Redesigning a helical minibinder against a 2OG-Fe(II) oxygenase

The surface that the binder covered on its target, a 2OG-Fe(II) oxygenase, was made mostly of beta strands. It was rich in aliphatic and aromatic side chains, with several arginines and a lysine among them. The 93-residue binder lay against it with its first, third and fourth helices and a connecting loop. All structures and binding effects described here were computed, and none was measured.

Target sequence (possibly one domain of the protein): MFNWEPGRQGTGYEKLKIWNRWRYFSQFKWDIYLLRYPTGSGIPKHRDPVPKHRHYRLNIYLRNAKAGGVPEHDGAIISNRFFTLFRPDIHEHSVSTVTVGTRYVLSIGLSKLVVE

Starting binder: QSRLSRDTREFRQFYRQFLRDLSDFAGELDADEFDAFFDSVTEEQAEADFEDVVDAFIDSIENGDFDDDTGEVGLEIFIPVLAKVYKRFIKKQ

Co-folded model of the target and the binder:
């Protein structure tokens, strides 16, 4: 049973929470989502700050839309045609509107607690 | 570029452990089996294997072939993809 949920930006993309685990890493949390961007969806430019954490996101491009749905990042640790690893807490990022087809992304978030 | 170097090292420090935990959670490989598998992946094969695994995974999603009694996606098929992403692209940074 798959429970696709609307994405936080309300722009028509959908997410399926696959798994998370935080108890094994008291200062480090991770999550896995599958993201689906049907025709007409996208995400405007934004950041995702997380108080007291350094946040990493690895987006693996499982299937590109036939047109549109182009990811953009103001900065990245690594970016190529297969994936982007970046800091969404400090770098703005977006996905242009998908005009033909559907985009699928496997999205892995890793957050490390940074305590003063 | 010290921030980028720290960020890269921090991410790499936990990525292998994350994959080991995922493999154990999915019931596929114990720690020794995972380490043997992970060490066997080569970058020369990574791109072809990556695309094949991704195609199989997307086909499963689109065809509804996942076990829906638990409401969970079969996590074991992600592990080869994630290992190959590391070996091909992340380890070299």
């Amino acid at each position: 049973m798959f429970n696709w949920e609307p994405g936080r930006q309300g722009t028509g993309y959908e997410k399926l929470k696959i798994w998370n685990r935080w108890r094994y890493f008291s200062q480090f949390k991770w999550d896995i989502y599958l993201l689906r961007y049907p025709t007409g969806s996208g995400i405007p430019k934004h950041r995702d700050p997380v108080p007291k954490h350094r946040h990493y996101r690895l987006n693996i491009y499982l299937r590109n839309a036939k047109a549109g749905g182009v990811p953009e990042h103001d900065g990245a640790i690594i970016s190529n045609r297969f994936f982007t690893l970046f800091r969404p807490d400090i770098h703005e990022h977006s996905v242009s509107t998908v005009t033909v087809g559907t985009r699928y992304v496997l999205s892995i978030g890793l957050s490390k607690l940074v305590v003063e | 570029q010290s921030r980028l170097s720290r960020d890269t090292r921090e991410f790499r420090q936990f990525y292998r452990q994350f994959l080991r935990d995922l493999s154990d959670f999915a019931g596929e490989l114990d720690a020794d089996e995972f380490d043997a598998f992970f060490d066997s992946v080569t970058e020369e094969q990574a791109e072809a294997d990556f695309e094949d695994v991704v195609d199989a995974f997307i086909d499963s999603i689109e065809n509804g072939d996942f076990d829906d009694d638990t409401g969970e996606v079969g996590l074991e098929i992600f592990i080869p993809v994630l290992a190959k992403v590391y070996k091909r692209f992340i380890k070299k940074q």

Each step applied one or more edits to the best design so far and was judged against that design.

Step 1 combined L4R, Q13K and V54A. In the binder's first helix, L4 rested on target I77 and Q13 had no lasting contact, while V54 in the third helix touched target L62. The variant came out ahead in the prediction, and all three edits were kept. A54 still reached L62, but neither R4 nor K13 had a steady partner. The binder shifted, bringing its F11 against target I78 and F83 and taking its R6 away from target R54 and R87. Relief of that repulsion between positive charges may have helped, though no single edit could be credited.

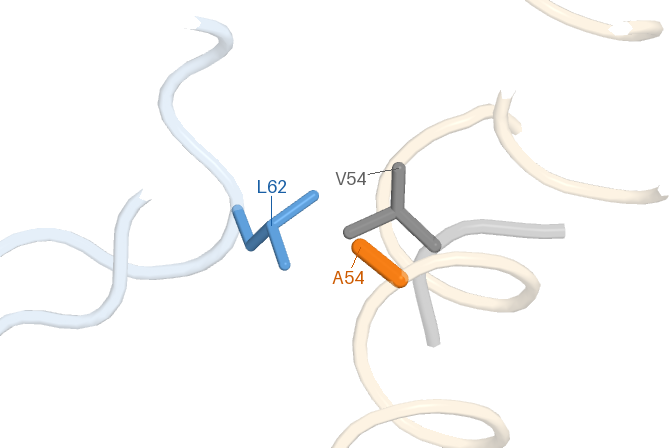
V54A is shown beside target L62, with the old side chain in gray, the new one in orange and target residues in blue. Dashes in these pictures mark polar contacts in a single prediction; a bond that most other predictions lack is treated as absent in the text.

Step 2 paired E51D in the third helix with K84F in the fourth. E51 only grazed target R81 and F82, and K84 had no regular partner. The pair was predicted to be advantageous and was carried forward. D51 formed a salt bridge with R81, and F84 lay against F82. An acid facing an arginine and a ring facing a ring both suited this target loop, so either or both could have contributed.

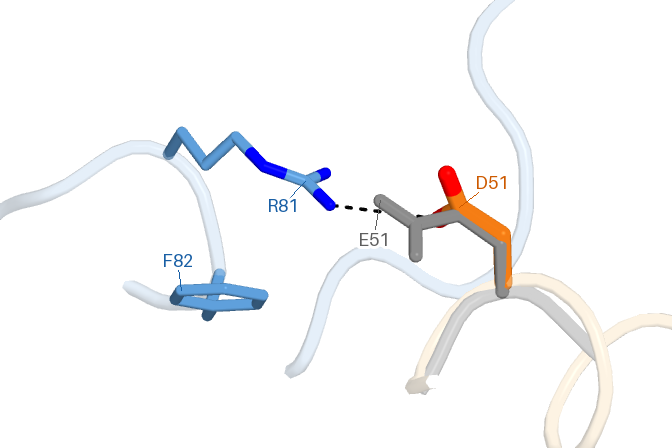
E51D is shown with target R81 and F82.

Step 3 made the single edit E62L in the third helix. The glutamate had formed a salt bridge with target R36 and had hydrogen-bonded to and leaned on target Y104. This design came out behind in the prediction and was dropped. The leucine merely brushed target W4 and Y104. It could supply neither a charge nor a hydrogen bond, which probably explained the loss.

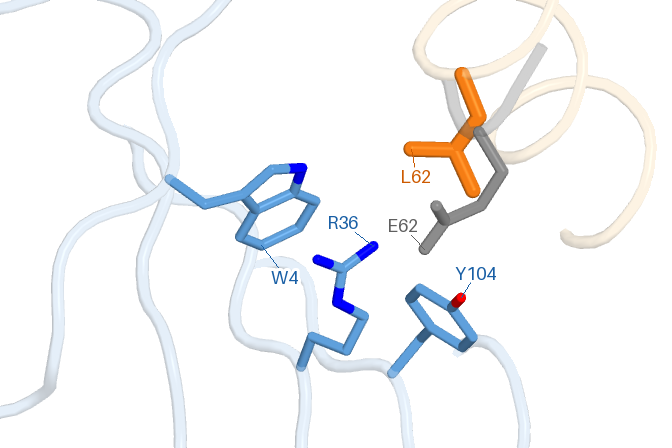
E62L is shown with target W4, R36 and Y104.

Step 4 introduced E10G and D21K in the first helix. E10 touched target I77, and D21 lay against target W30 and hydrogen-bonded to it. The edits were predicted to be severely damaging and were discarded. The variant could not be placed reliably on the target, so its contacts were unknown. Glycine tends to destabilize a helix, and lysine cannot accept a hydrogen bond as aspartate does, so either edit might have been responsible.

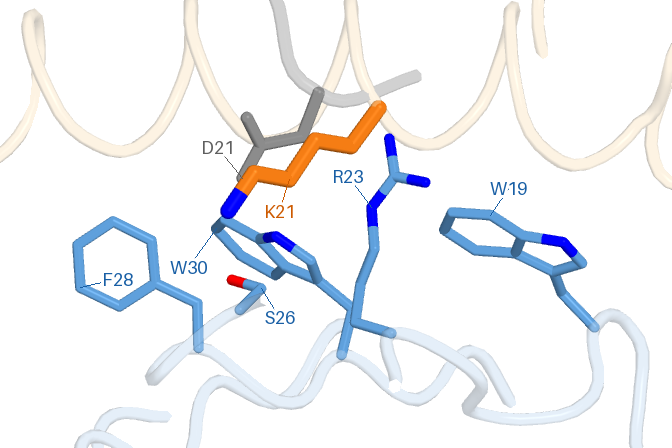
D21K is shown with target W19, R23, S26, F28 and W30, with the variant laid onto the earlier design's pose.

Step 5 tested A54W, where the binder's alanine sat against target L62. It fell far behind in the prediction, and alanine stayed. The tryptophan also touched L62, but the binder moved. Its F11 lost target L58 and I78, and its R6 returned to the vicinity of target R54 and R87. The large ring was probably too bulky for a place where the helix ran close to the target.

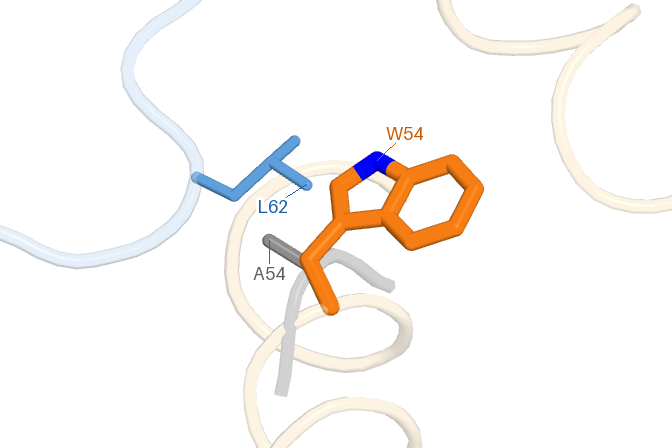
A54W is shown beside target L62.

Step 6 brought together F25E, F50L and L75R, each in a different helix. F25 contacted target W19 and W22, F50 contacted target I60, Y61 and F82, and L75 had no stable contact. The combination was predicted to be very damaging and was set aside. No trustworthy binding arrangement emerged. Removing two aromatic rings from hydrophobic partners while adding two charges was a plausible cause, but the effects could not be separated.

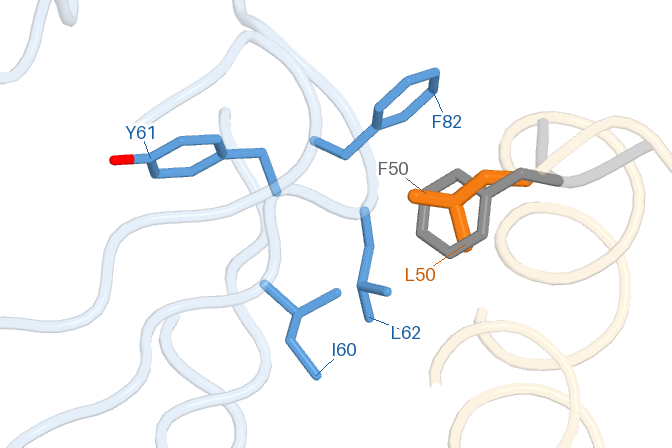
F50L is shown with target I60, Y61, L62 and F82.

Step 7 lengthened an acidic side chain in the first helix with D7E. The aspartate had been touching target I77. The edit was predicted to be tolerated, with no clear gain, so D7 remained. The glutamate touched the neighboring target I78 instead, apparently exchanging one modest contact for a similar one.

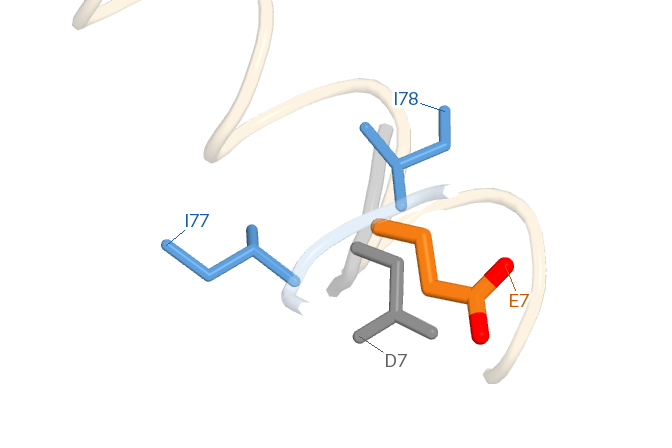
D7E is shown with target I77 and I78.

Step 8 combined I58Q, E62D and F78K. Binder I58 nestled against target L62, R63 and Y104, E62 made its polar bonds to target R36 and Y104, and F78 in the fourth helix touched target I18. The variant came out far behind in the prediction and was not kept. Its position on the target was too uncertain to interpret. Two hydrophobic side chains had become polar, and the shorter acid may have struggled to reach its partners.

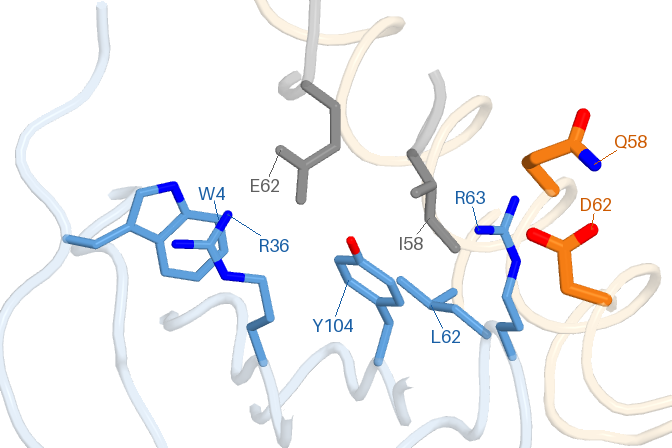
I58Q and E62D are shown with target W4, R36, L62, R63 and Y104, with the variant laid onto the earlier design's pose.

Step 9 placed D67L in the loop before the fourth helix, where the aspartate skimmed target M1 and F2. The prediction came out about level, and the edit was not adopted. The leucine did settle against F2, but a hydrophobic contact with the possibly mobile end of the target chain seemed to add little.

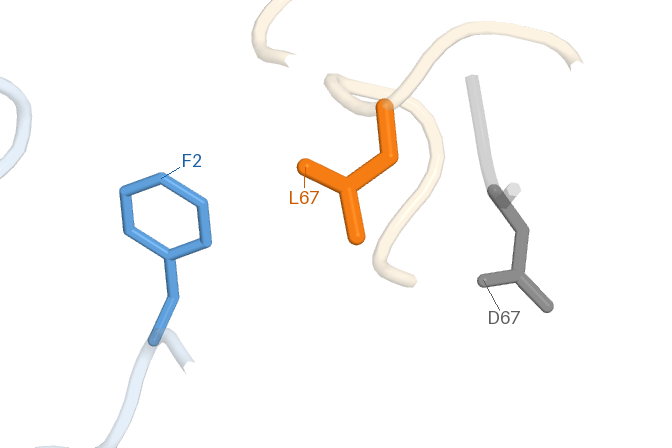
D67L is shown beside target F2, with the old binder laid onto the new pose.

Step 10 changed the same loop with E72S. The glutamate had only a faint contact with target F2. This edit was predicted to be neutral, and the best design so far was unchanged. The serine had no consistent partner, suggesting that this position contributed little to the interface.

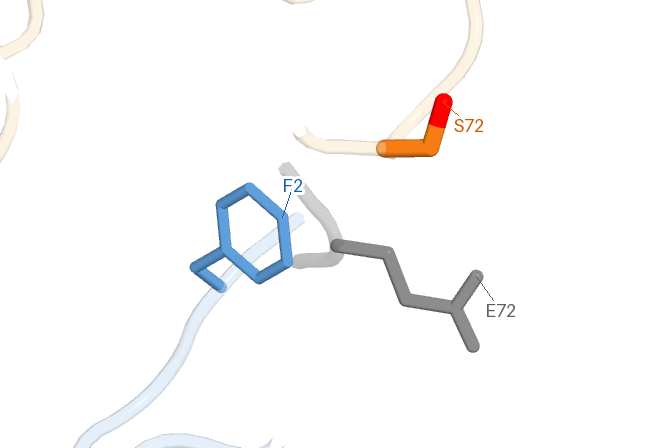
E72S is shown near target F2, with the old binder laid onto the new pose.

Step 11 joined F18W, I58M and F78W. In the first helix, F18 lay against target W30, I32 and I108. Binder I58 touched target L62, R63 and Y104, and binder F78 touched target I18. Together the edits were predicted to be highly damaging, and none was retained. The new residues kept all those partners, and W78 added target I32. However, the binder shifted, and its F11 lost target I78 and F83 while its E10 gained bonds to target R54 and Y56. Crowding by the larger rings was possible, but the contacts alone did not explain so large a loss.

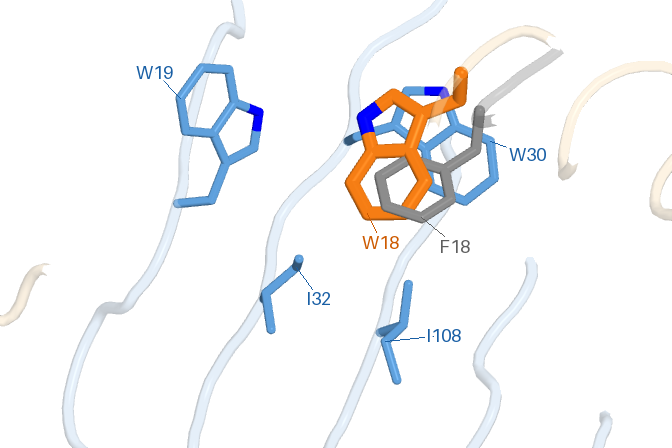
F18W is shown with target W19, W30, I32 and I108, with the old binder laid onto the new pose.

Step 12 replaced two aspartates through D7Y and D21L. D7 touched target I77, and D21 had its hydrogen bond to target W30. The design finished well behind in the prediction and was abandoned. Y7 and L21 stayed against the same partners, but the hydrogen bond was gone, and binder Q17 lost target F28. Both variants lacking D21 had now fared badly, which hinted that its bond mattered, although each carried a second edit.

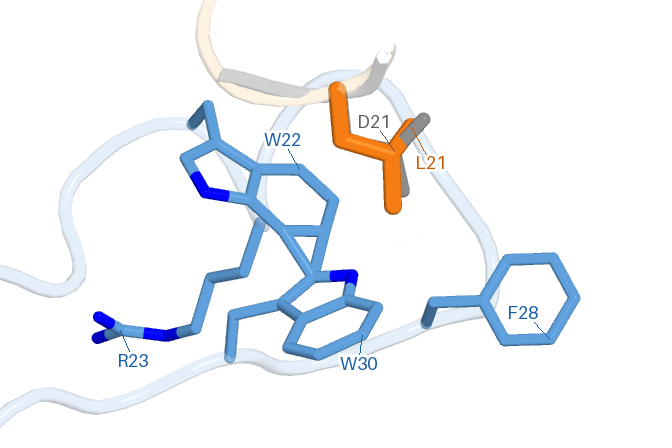
D21L is shown with target W22, R23, F28 and W30.

Step 13 applied F11V, F25K and I58V. Binder F11 contacted target L58, I78, F83 and L85, F25 contacted target W19 and W22, and I58 contacted target L62, R63 and Y104. The set was predicted to be damaging and was not taken forward. In a shifted pose, V11 reached only Y56 and L85 on the target, K25 kept only W19, and V58 kept the isoleucine's partners. Reduced hydrophobic coverage was a likely reason, though no one edit was isolated.

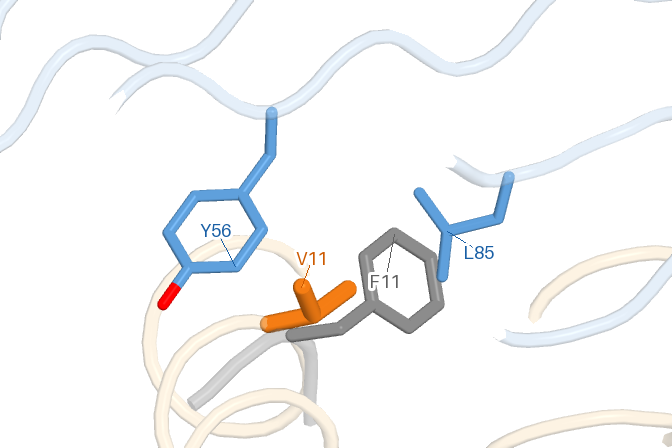
F11V is shown with target Y56 and L85, with the old binder laid onto the new pose.

Step 14 made F14L alone. This first-helix phenylalanine touched target W30, Y56, L58, L85 and L110. The variant came out ahead in the prediction and became the best design so far. The leucine kept Y56 and L110, gave up the others and reached target F28 and K112. Elsewhere, binder D7 gained a hydrogen bond to Y56 and binder R3 met target I90, while F11 let go of target I78 and F83. The smaller side chain may have allowed the helix to seat more comfortably around Y56.

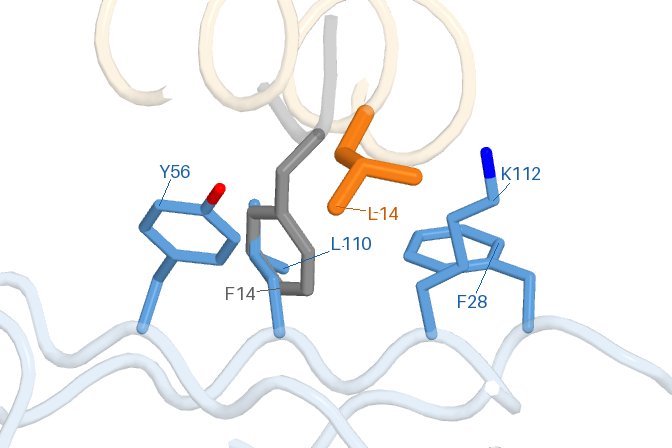
F14L is shown with target F28, Y56, L110 and K112, with the old binder laid onto the new pose.

Step 15 combined F18V, F57L and E76R. Binder F18 now contacted target W30, I32, I108 and L110, F57 in the third helix contacted target L34 and L62, and E76 in the fourth had no steady partner. The variant came out behind in the prediction and was dropped. V18 lost I32 and I108 while picking up target F28, L57 lost L34, and R76 found no partner. The shorter side chains probably left the hydrophobic face less well filled.

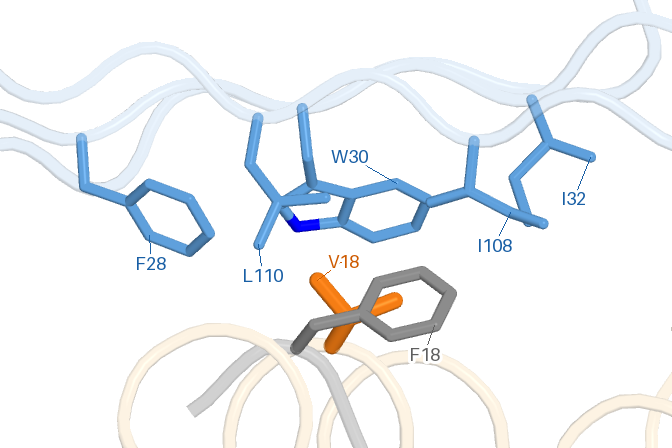
F18V, one of this step's edits, is shown with target F28, W30, I32, I108 and L110.

Step 16 tested F18V by itself, removing the ring that lay against target W30, I32, I108 and L110. It was predicted to be strongly damaging, so F18 stayed. Valine again touched target F28, W30 and L110 but missed I32 and I108, and binder Y15 and L75 lost target L110 and W19, respectively. The ring's reach across the strands therefore appeared important. The contacts did not reveal why this edit fared worse alone than in the preceding combination.

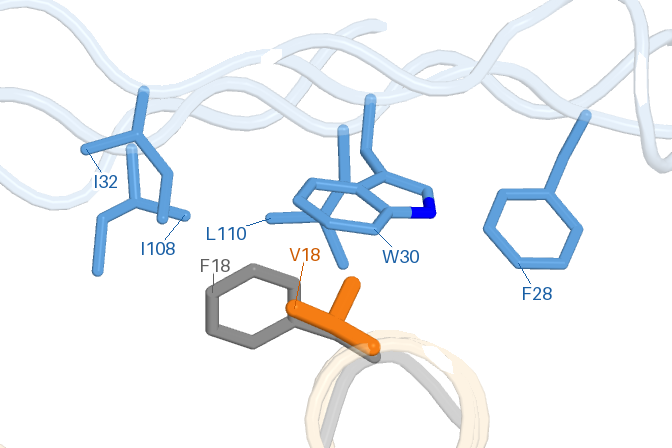
F18V on its own is shown with target F28, W30, I32, I108 and L110.

Step 17 combined L22I, I58V and L75H. In the first helix, L22 lightly brushed target W19, W30 and I32. Binder I58 touched target L62, R63 and Y104, and L75 now rested on target W19. The prediction put the variant behind, and it was not kept. I22 made firmer contact with W19 and W30, and V58 held the same partners, but H75 left W19 and binder F57 lost target L34. Those losses may have outweighed the gain at position 22.

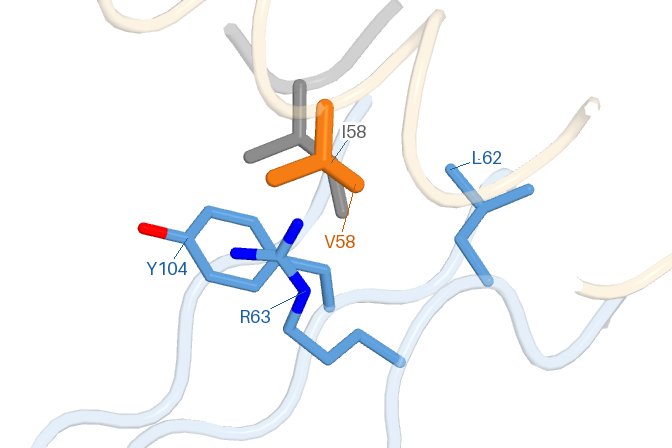
I58V is shown with target L62, R63 and Y104.

The best design overall was the one from step 14, carrying L4R, Q13K, F14L, E51D, V54A and K84F. It came out far ahead of the starting binder in the prediction, with a confidently modelled interface.

Final binder: QSRRSRDTREFRKLYRQFLRDLSDFAGELDADEFDAFFDSVTEEQAEADFDDVADAFIDSIENGDFDDDTGEVGLEIFIPVLAFVYKRFIKKQ

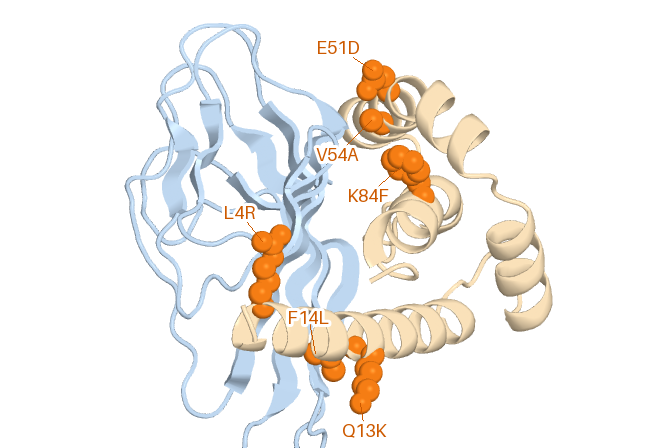
The final complex is shown with the target in pale blue, the binder in pale orange and the side chains that differ from the start as orange spheres.

Against this target, the predictions favored broad hydrophobic coverage with side chains sized to each site. The clearest cases were phenylalanine at binder position 18, over target W30, I32, I108 and L110, leucine rather than phenylalanine at 14, and a small residue at 54 facing target L62. Binder F11, F25, F50, F57 and I58 supplied more of the hydrophobic interface, although they were only edited in combinations, and F84 added a ring beside target F82.

Around that core, the predictions favored acids facing the target's basic residues. Glutamate at binder position 62, bonded to target R36 and Y104, had direct support. In the final model, binder D7 also paired with target R87, E10 with R54 and K112, D21 with R21 and W30, D51 with R81, and D55 with R63. The edits tried at loop positions 67 and 72 made little difference. The changes to avoid were bulk at 54, a small side chain at 18 and a nonpolar one at 62, and, less certainly, losing the acid at 21 or putting charges into the hydrophobic face.